# Designing a minibinder for an ABC transporter ATP-binding protein

How can a small helical protein cover a surface where leucines and phenylalanines lie among arginines? Hydrophobic groups favor burial, while charged groups resist losing their water unless they find polar partners. This is the problem posed by our target, a putative ABC transport system ATP-binding protein from Pseudomonadota. No binder here has been made or assayed; structures and outcomes alike are computed.

Target sequence: MDHIELRALGHWFEGRSQRGERKTIHLFDNLNLTVRAGRSHAILGPSGAGKSSLLAMIAALERPKAGEVAIQLDGKVADAISLRRRSGFVFQQFHLLPELDALGNVALPLRLRGDGEAREKARHWLDRVGLSARAAHRPNQLSGGEQQRLAIARAFVAEPAFVFADEPTGNLDQHTAAYIGELLFGCVQEQGSALVLVTHSNTLSRMADCRHQLSGGRLELLA

Starting binder: MEKLIKLLAKVLGLKDENKAKGIIKRYSGKFEKVFEKYLKKDKDDDDDDDLIDLLYDFLIYIIR

Modelled complex:
């Protein structure tokens, strides 16, 4: 029942060419997409196609210049704040807070809610991602793979309805990337979350229920 | 501002409020973008729930 629907989404930038002419650069042109609960979507495209911007708009972190992002949660129209509280995020560059140890980073979404069991639930998720021994470590004491496992634990600690992943294996070697992909999709399946994944990895994209190509400002369903 | 710094430190579990100030400084552009409306309010509408919602948006934005 929960879903996010993009309706005729458009986005552009105003700039100037090297010749000084005013130039409109269209990033998205009439994009339509429905992200439903329990389904995973991969969005493929080359660098610069606008995958991260599209993901941010689906997650209601940025507003498109045209069209609509319609959100329904628990059978009711919902706003961006409500969606973000039901969302988990996994990013290529991890974006862990260096001021917090591993446990603190994972507990963050629950602390934002005032959950009195935030640390206990965060420890459970550290165990789930194989980082129990690292609970007191700071991000700079962790490998890239360990940091991404931590970011996944953070994304899932609050039991999100939606998970948004931006190139979650892009900074990782091939072996670690495979492990992270399996972990991410395993957690999505266990939670019953919807997943929106942007990536250039064909291997990772094939794990999703639906695959889309973002190219030339347009979104095309692949399979 | 001082109320916001204290709340951020509390939410993050930071004992040292200077660390919360450091986070705001490190992400000052994103902070201003999220808190623009709050900083422009000329009201005595001091609802902690509204401030908590803005902190949530800020932290999601910087984690992004």
């Amino acid at each position: 029942m929960d879903h996010i629907e993009l309706r005729a989404l458009g986005h552009w930038f105003e700039g100037r060419s090297q010749r000084g002419e005013r130039k409109t650069i269209h990033l998205f042109d009439n994009l339509n997409l429905t992200v439903r609960a329990g389904r995973s979507h991969a969005i493929l495209g080359p660098s610069g196609a606008g995958k991260s911007s599209l993901l941010a708009m689906i997650a209601a972190l940025e507003r498109p210049k045209a069209g609509e992002v319609a959100i329904q949660l628990d059978g009711k129209v919902a706003d961006a704040i409500s969606l973000r509280r039901r969302s988990g995020f996994v990013f290529q560059q991890f974006h862990l807070l260096p001021e917090l140890d591993a446990l603190g980073n994972v507990a963050l979404p629950l602390r934002l809610r005032g959950d009195g069991e935030a640390r206990e639930k965060a420890r459970h998720w550290l165990d789930r991602v194989g980082l129990s021994a690292r609970a007191a470590h700071r991000p700079n004491q962790l490998s890239g793979g360990e940091q991404q496992r931590l970011a996944i634990a953070r994304a899932f600690v609050a039991e999100p309805a939606f998970v948004f992943a931006d190139e979650p294996t892009g900074n990782l070697d091939q072996h670690t990337a495979a492990y992270i992909g399996e972990l991410l999709f395993g957690c999505v399946q266990e939670q019953g979350s919807a997943l929106v994944l942007v990536t250039h990895s064909n291997t990772l994209s094939r794990m999703a229920d639906c695959r889309h190509q973002l190219s030339g400002g347009r979104l095309e369903l692949l399979a | 501002m001082e109320k916001l710094i204290k709340l951020l430190a509390k939410v993050l579990g930071l004992k040292d409020e200077n660390k919360a100030k450091g986070i705001i400084k490190r992400y000052s552009g994103k902070f201003e973008k999220v808190f623009e409306k709050y900083l422009k309010k000329d009201k005595d509408d001091d609802d902690d729930d509204d401030l908590i919602d803005l902190l949530y948006d800020f932290l999601i934005y910087i984690i992004r």

Each variant is built on the best design so far, initially the starting binder. Mutations always refer to the binder.

## Variant 1: p.Tyr27Gln and p.Ile63Ala

Loop residue Tyr27 has no steady partner. Ile63, in helix 4, rests against target Arg154 and hydrogen-bonds through its backbone to target His95. For the complex, this pair is predicted to be affinity-reducing, and it is set aside. The variant cannot be placed reliably on the target, so contacts cannot explain the loss.

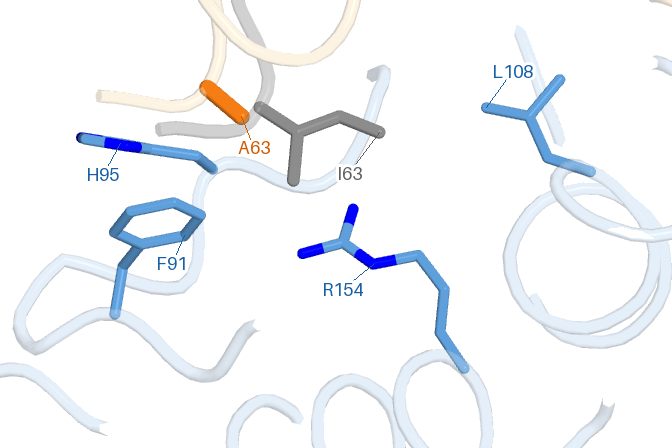
p.Ile63Ala near target Phe91, His95 and Arg154, with the old side chain gray, the new one orange and target residues blue. Each close-up shows one of several predicted models, with close polar atoms joined by dashes; the text goes by what most predictions agree on, which may be fewer bonds.

## Variant 2: p.Lys19Arg and p.Ile62Thr

Lys19, in helix 2, sits near the like charge of target Arg138; Ile62, in helix 4, grazes target His95 and Leu97. The takeaway is that predicted binding deteriorates, so neither mutation is kept. No trustworthy binding arrangement emerges to show why.

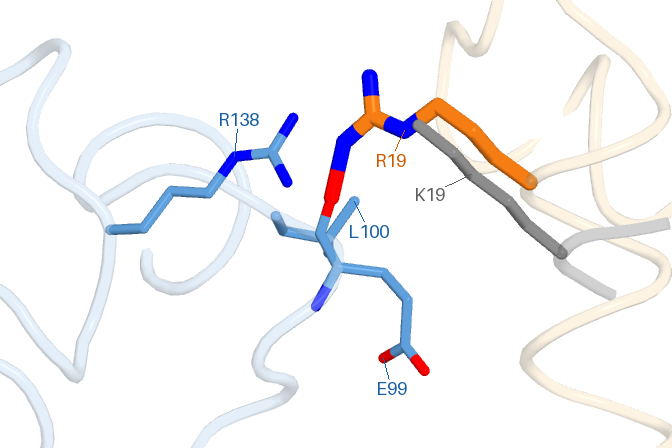
p.Lys19Arg near target Glu99, Leu100 and Arg138.

## Variant 3: p.Arg64Ala

The terminal Arg64 touches target Leu61 and Phe91, forms a salt bridge with target Glu62, and bonds through its backbone to target His95. This variant yields a predicted affinity gain and becomes the best design so far.

Ala64 gives up the salt bridge, keeps the other partners and adds target Phe89. Binder Lys33 and Tyr61 gain hydrogen bonds to the backbone of target Leu61. A methyl group probably fits this hydrophobic patch more comfortably than a long, charged chain.

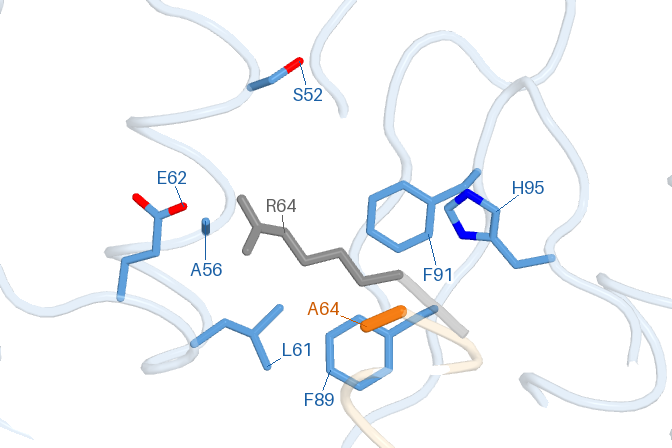
p.Arg64Ala near target Leu61, Glu62, Phe89 and Phe91.

## Variant 4: p.Gly13Glu, p.Leu59Tyr and p.Ile60Val

Loop residue Gly13 brushes target Arg111. In helix 4, Leu59 meets target Leu112, and Ile60 meets target Arg84 and Phe89. The mutated binder is predicted to bind more readily, and all three mutations carry forward.

Glu13 forms salt bridges with target Arg111 and Arg119, Tyr59 spreads across target Leu108, Pro109, Leu112 and Arg154, and Val60 retains isoleucine's partners. Charge pairing and broader aromatic packing may both help, but their contributions cannot be separated.

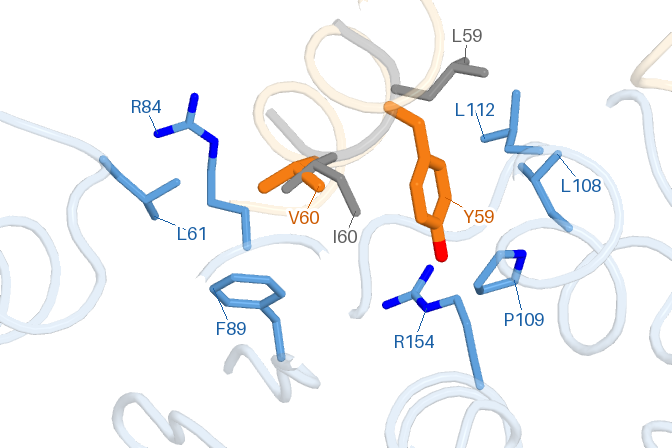
p.Leu59Tyr and p.Ile60Val near target Arg84, Phe89, Leu108, Pro109, Leu112 and Arg154.

## Variant 5: p.Lys41Arg

Lys41, in helix 3, makes no lasting target contact. The expectation is that this mutation leaves binding essentially unchanged, and lysine stays. Arginine likewise finds no partner, as might be expected of a conservative swap outside the interface.

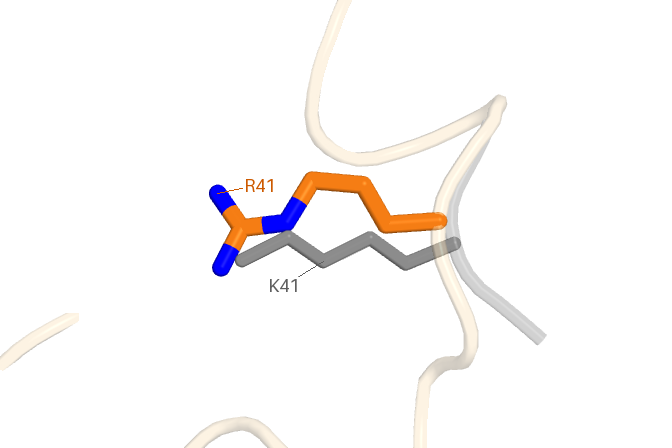
p.Lys41Arg, with no target residue close enough to draw.

## Variant 6: p.Ile63Trp and p.Ala64Leu

Ile63 lies against target Phe89, His95 and Arg154, and Ala64 against target Phe91. In the modelled complex, this change is strongly affinity-reducing, and it is dropped.

Trp63 reaches target Phe91 and Leu97 but loses the backbone bond to target His95. Leu64 shifts to target Leu61, and binder Tyr59 leaves target Arg154. The combined bulk may crowd the end of the helix.

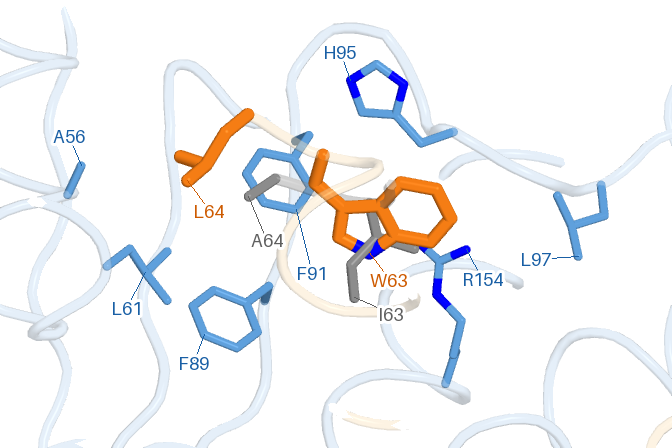
p.Ile63Trp and p.Ala64Leu near target Leu61, Phe91, His95 and Leu97.

## Variant 7: p.Tyr56Arg, p.Ile63Val and p.Ala64Ser

Tyr56, in helix 4, touches target Arg85 and Leu112 and hydrogen-bonds to the target's Arg113 and Arg84 backbone. Ile63 and Ala64 cover target Phe89, Phe91, His95 and Arg154. The upshot is that computed binding deteriorates, so none is kept.

Val63 and Ser64 preserve most contacts, while Arg56 loses tyrosine's hydrogen bonds and lies against target Arg85 and Arg113. Charge repulsion is a plausible contributor.

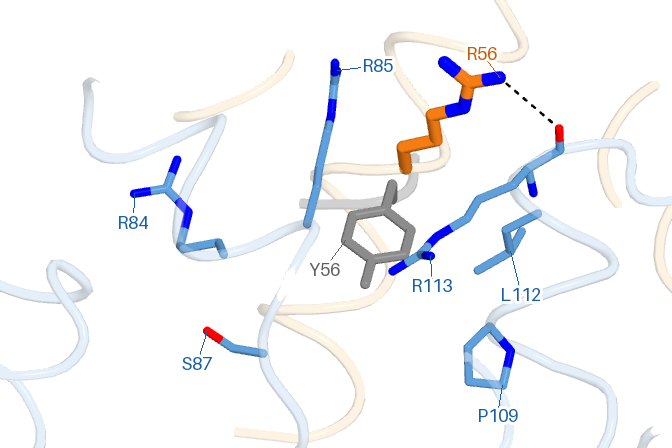
p.Tyr56Arg near target Arg84, Arg85, Leu112 and Arg113.

## Variant 8: p.Arg26Lys, p.Ile52Pro and p.Ala64Leu

Arg26, in helix 2, pairs with target Glu99; Ile52, in helix 4, contacts target Leu112; Ala64 contacts target Phe91. This variant gives a large predicted affinity loss and is discarded.

Lys26 loses the salt bridge, Pro52 scarcely reaches target Leu112, and Leu64 adds contacts with target Leu61 and His95. Lost charge pairing, a disturbed helix and terminal bulk could each matter.

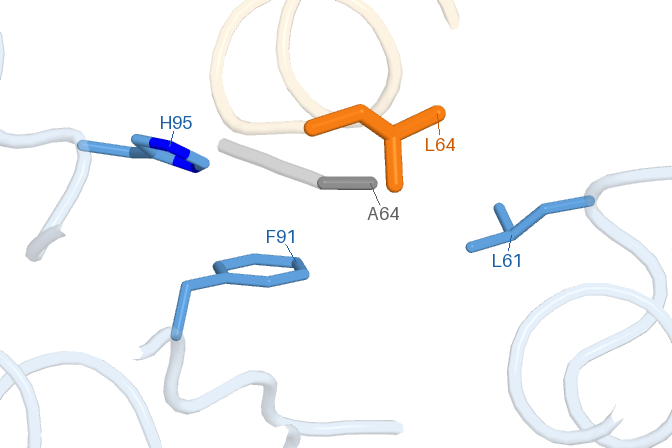
p.Ala64Leu near target Leu61, Phe91 and His95.

## Variant 9: p.Ile23Leu and p.Val60Pro

Ile23, in helix 2, leans on target Glu99, and Val60 on target Arg84 and Phe89. With these mutations, the binder is expected to bind far less readily, and neither is retained.

Leu23 keeps its partner, but Pro60 loses target Arg84, and binder Asp53 loses its salt bridge to target Arg85. Proline lacks the backbone NH needed for helical hydrogen bonding, so it probably distorts helix 4.

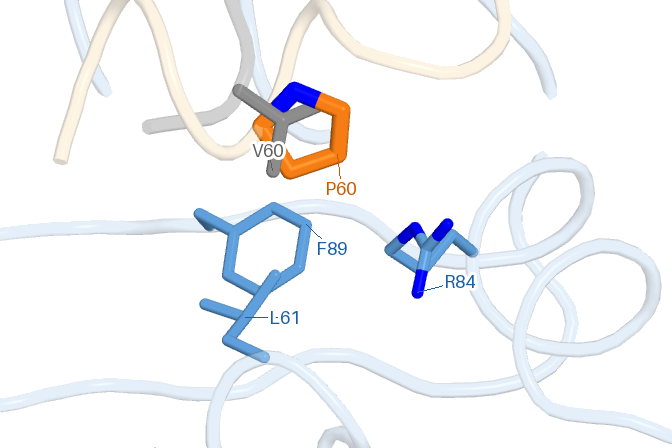
p.Val60Pro near target Leu61, Arg84 and Phe89.

## Variant 10: p.Lys33Arg

Lys33, in helix 3, currently just skims target Leu61. The prediction is that arginine leaves binding about the same, so lysine stays. Arg33 hydrogen-bonds to the backbone of target Leu61, but that bond may merely replace one with water.

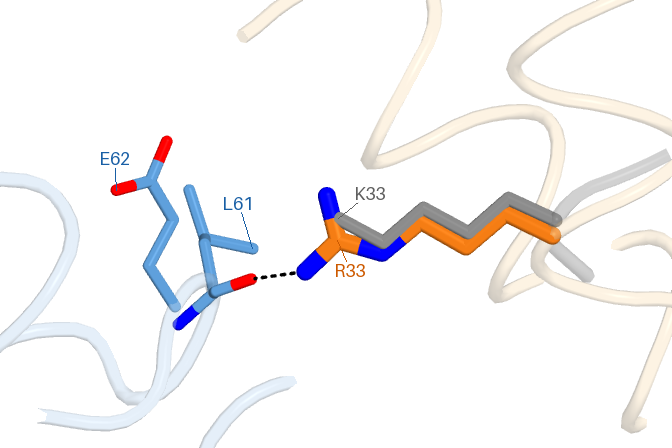
p.Lys33Arg near target Leu61 and Glu62.

## Variant 11: p.Tyr27Lys and p.Tyr56Ala

Tyr27 lightly touches target Leu97, while Tyr56 engages target Arg84, Arg85, Leu112 and Arg113. For the complex, the pair is computed to be affinity-reducing, and both tyrosines stay.

Lys27 has no stable partner, and Ala56 loses the hydrogen bonds and most of the packing. Together with variant 7, this suggests that Tyr56 matters, although neither variant isolates it.

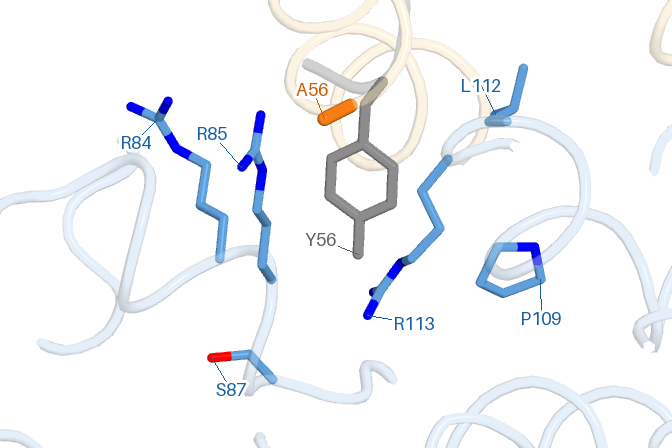
p.Tyr56Ala near target Arg84, Arg85, Leu112 and Arg113.

## Variant 12: p.Asp53Gly

Asp53, in helix 4, forms a salt bridge with target Arg85. The takeaway is that predicted binding holds roughly steady, and aspartate remains. Gly53 makes only glancing contact with that arginine, so the bridge appears to contribute little overall.

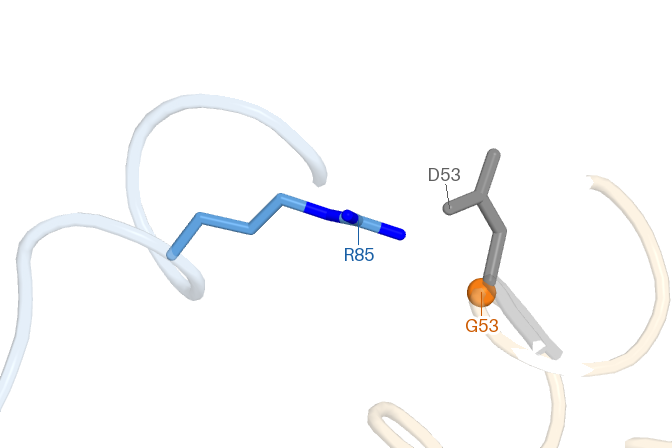
p.Asp53Gly near target Arg85.

## Variant 13: p.Arg26Lys, p.Tyr61Phe and p.Ile63Asp

Arg26 pairs with target Glu99; Tyr61, in helix 4, touches target Leu61 and bonds to its backbone; Ile63 meets target Phe89, His95 and Arg154. The result is a large predicted affinity loss, and nothing carries forward.

The new contacts are uncertain because the variant has no dependable placement. Shortening the basic side chain, removing a hydroxyl and putting charge beside a phenylalanine ring are all possible costs.

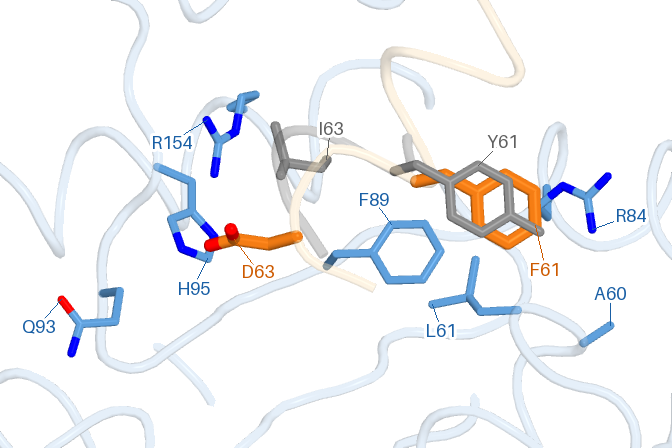
p.Ile63Asp and p.Tyr61Phe, laid onto the earlier design's pose, near target Leu61, Phe89, His95 and Arg154.

## Variant 14: p.Ala64Trp

Ala64 rests on target Phe91. With tryptophan here, the binder is modelled to bind less readily, so alanine stays.

Trp64 touches target Leu55, Ala56, Leu61, Phe89 and Phe91, but binder Lys19 and Ile63 lose their packing against target Glu99 and His95, respectively. Accommodating the large ring may shift the binder at a cost greater than the local gain.

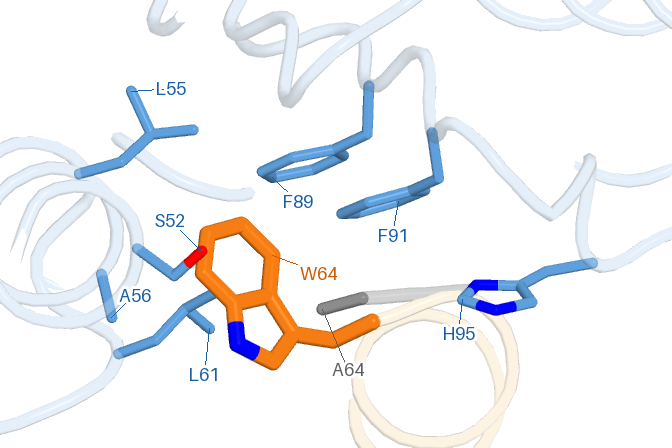
p.Ala64Trp near target Leu55, Ala56, Leu61, Phe89 and Phe91.

## Variant 15: p.Lys19Glu and p.Ile63Ala

Lys19 touches target Glu99 and lies near target Arg138. Ile63 sits against target Phe89, His95 and Arg154. The prediction is that this pair greatly strengthens binding, making it the best design so far.

Glu19 still touches target Glu99 but removes the like-charge encounter with target Arg138. Ala63 keeps only its backbone bond to target His95. Binder Leu12 trades target Leu100 for Leu112, and binder Lys33 regains its bond to target Leu61.

Relieved repulsion and a reseated helix may both contribute. Notice that p.Ile63Ala also appears in the unfavorable variant 1, with a different partner and background; neither result reveals its effect alone.

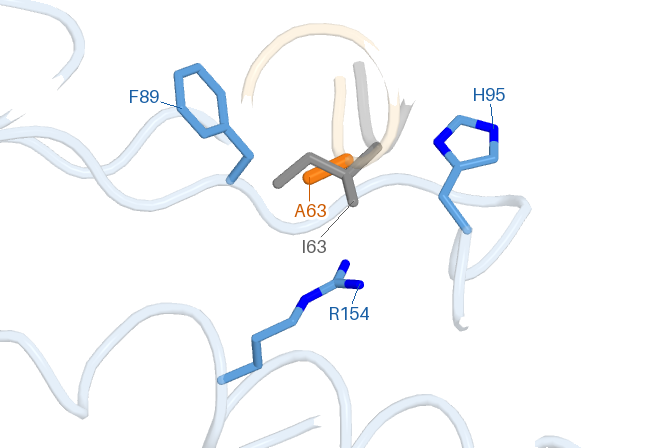
p.Ile63Ala near target Phe89, His95 and Arg154.

## Variant 16: p.Lys33Arg and p.Lys37Glu

In helix 3, Lys33 bonds to the backbone of target Leu61, while Lys37 has no persistent partner. In the modelled complex, this change is strongly affinity-reducing, and both lysines stay.

Arg33 loses the bond, Glu37 finds no partner, and packing is lost at binder Leu14, Tyr56 and Tyr61. Since p.Lys33Arg is neutral in variant 10, the charge reversal or the changed background may be responsible; the contacts do not settle which.

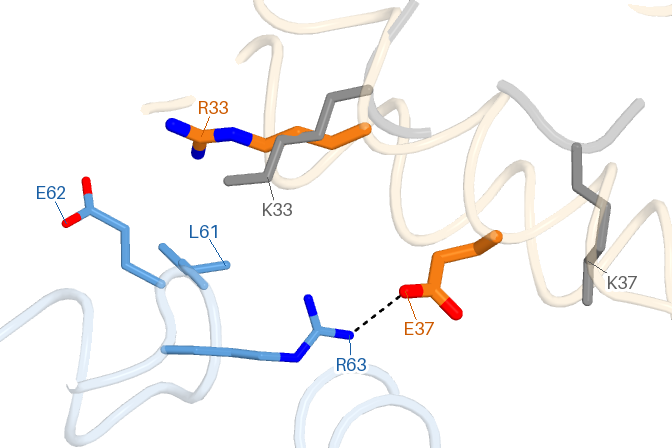
p.Lys33Arg and p.Lys37Glu near target Leu61, Glu62 and Arg63.

## The final design

Variant 15 is the overall best, with a confidently modelled interface and far better predicted binding than the start. It carries p.Gly13Glu, p.Lys19Glu, p.Leu59Tyr, p.Ile60Val, p.Ile63Ala and p.Arg64Ala.

Final sequence: MEKLIKLLAKVLELKDENEAKGIIKRYSGKFEKVFEKYLKKDKDDDDDDDLIDLLYDFYVYIAA

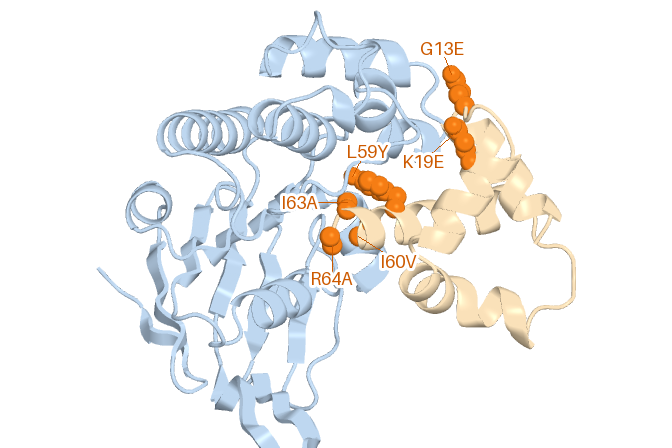
The whole final complex, with the target pale blue, the binder pale orange and side chains that differ from the start as orange spheres.

## What this target wants from a binder

The predictions favor an intact helix 4 as the center of the interface. Binder Tyr56 and Tyr59 lay aromatic rings over target Pro109 and Leu112, Val60 covers target Phe89, and Tyr61 bonds to the backbone of target Leu61. Small residues suit the terminus: alanine outperforms arginine and tryptophan at position 64 in direct comparisons, while Ala63, favored alongside Glu19, keeps the backbone bond to target His95.

Around this center, binder Val11, Leu12 and Leu14 cover target leucines, and the favored design complements the target's charges. Glu13 pairs with target Arg111, Asp57 with target Arg84, and Arg26 with target Glu99, while position 19 avoids positive charge near target Arg138. The binder's Asp53 salt bridge appears dispensable.

The predictions disfavor proline in helix 4, bulk at position 64, tryptophan or aspartate at 63, arginine or alanine at 56, and Arg33 combined with Glu37. Except at position 64, these warnings rest entirely on combined mutations and remain inferences.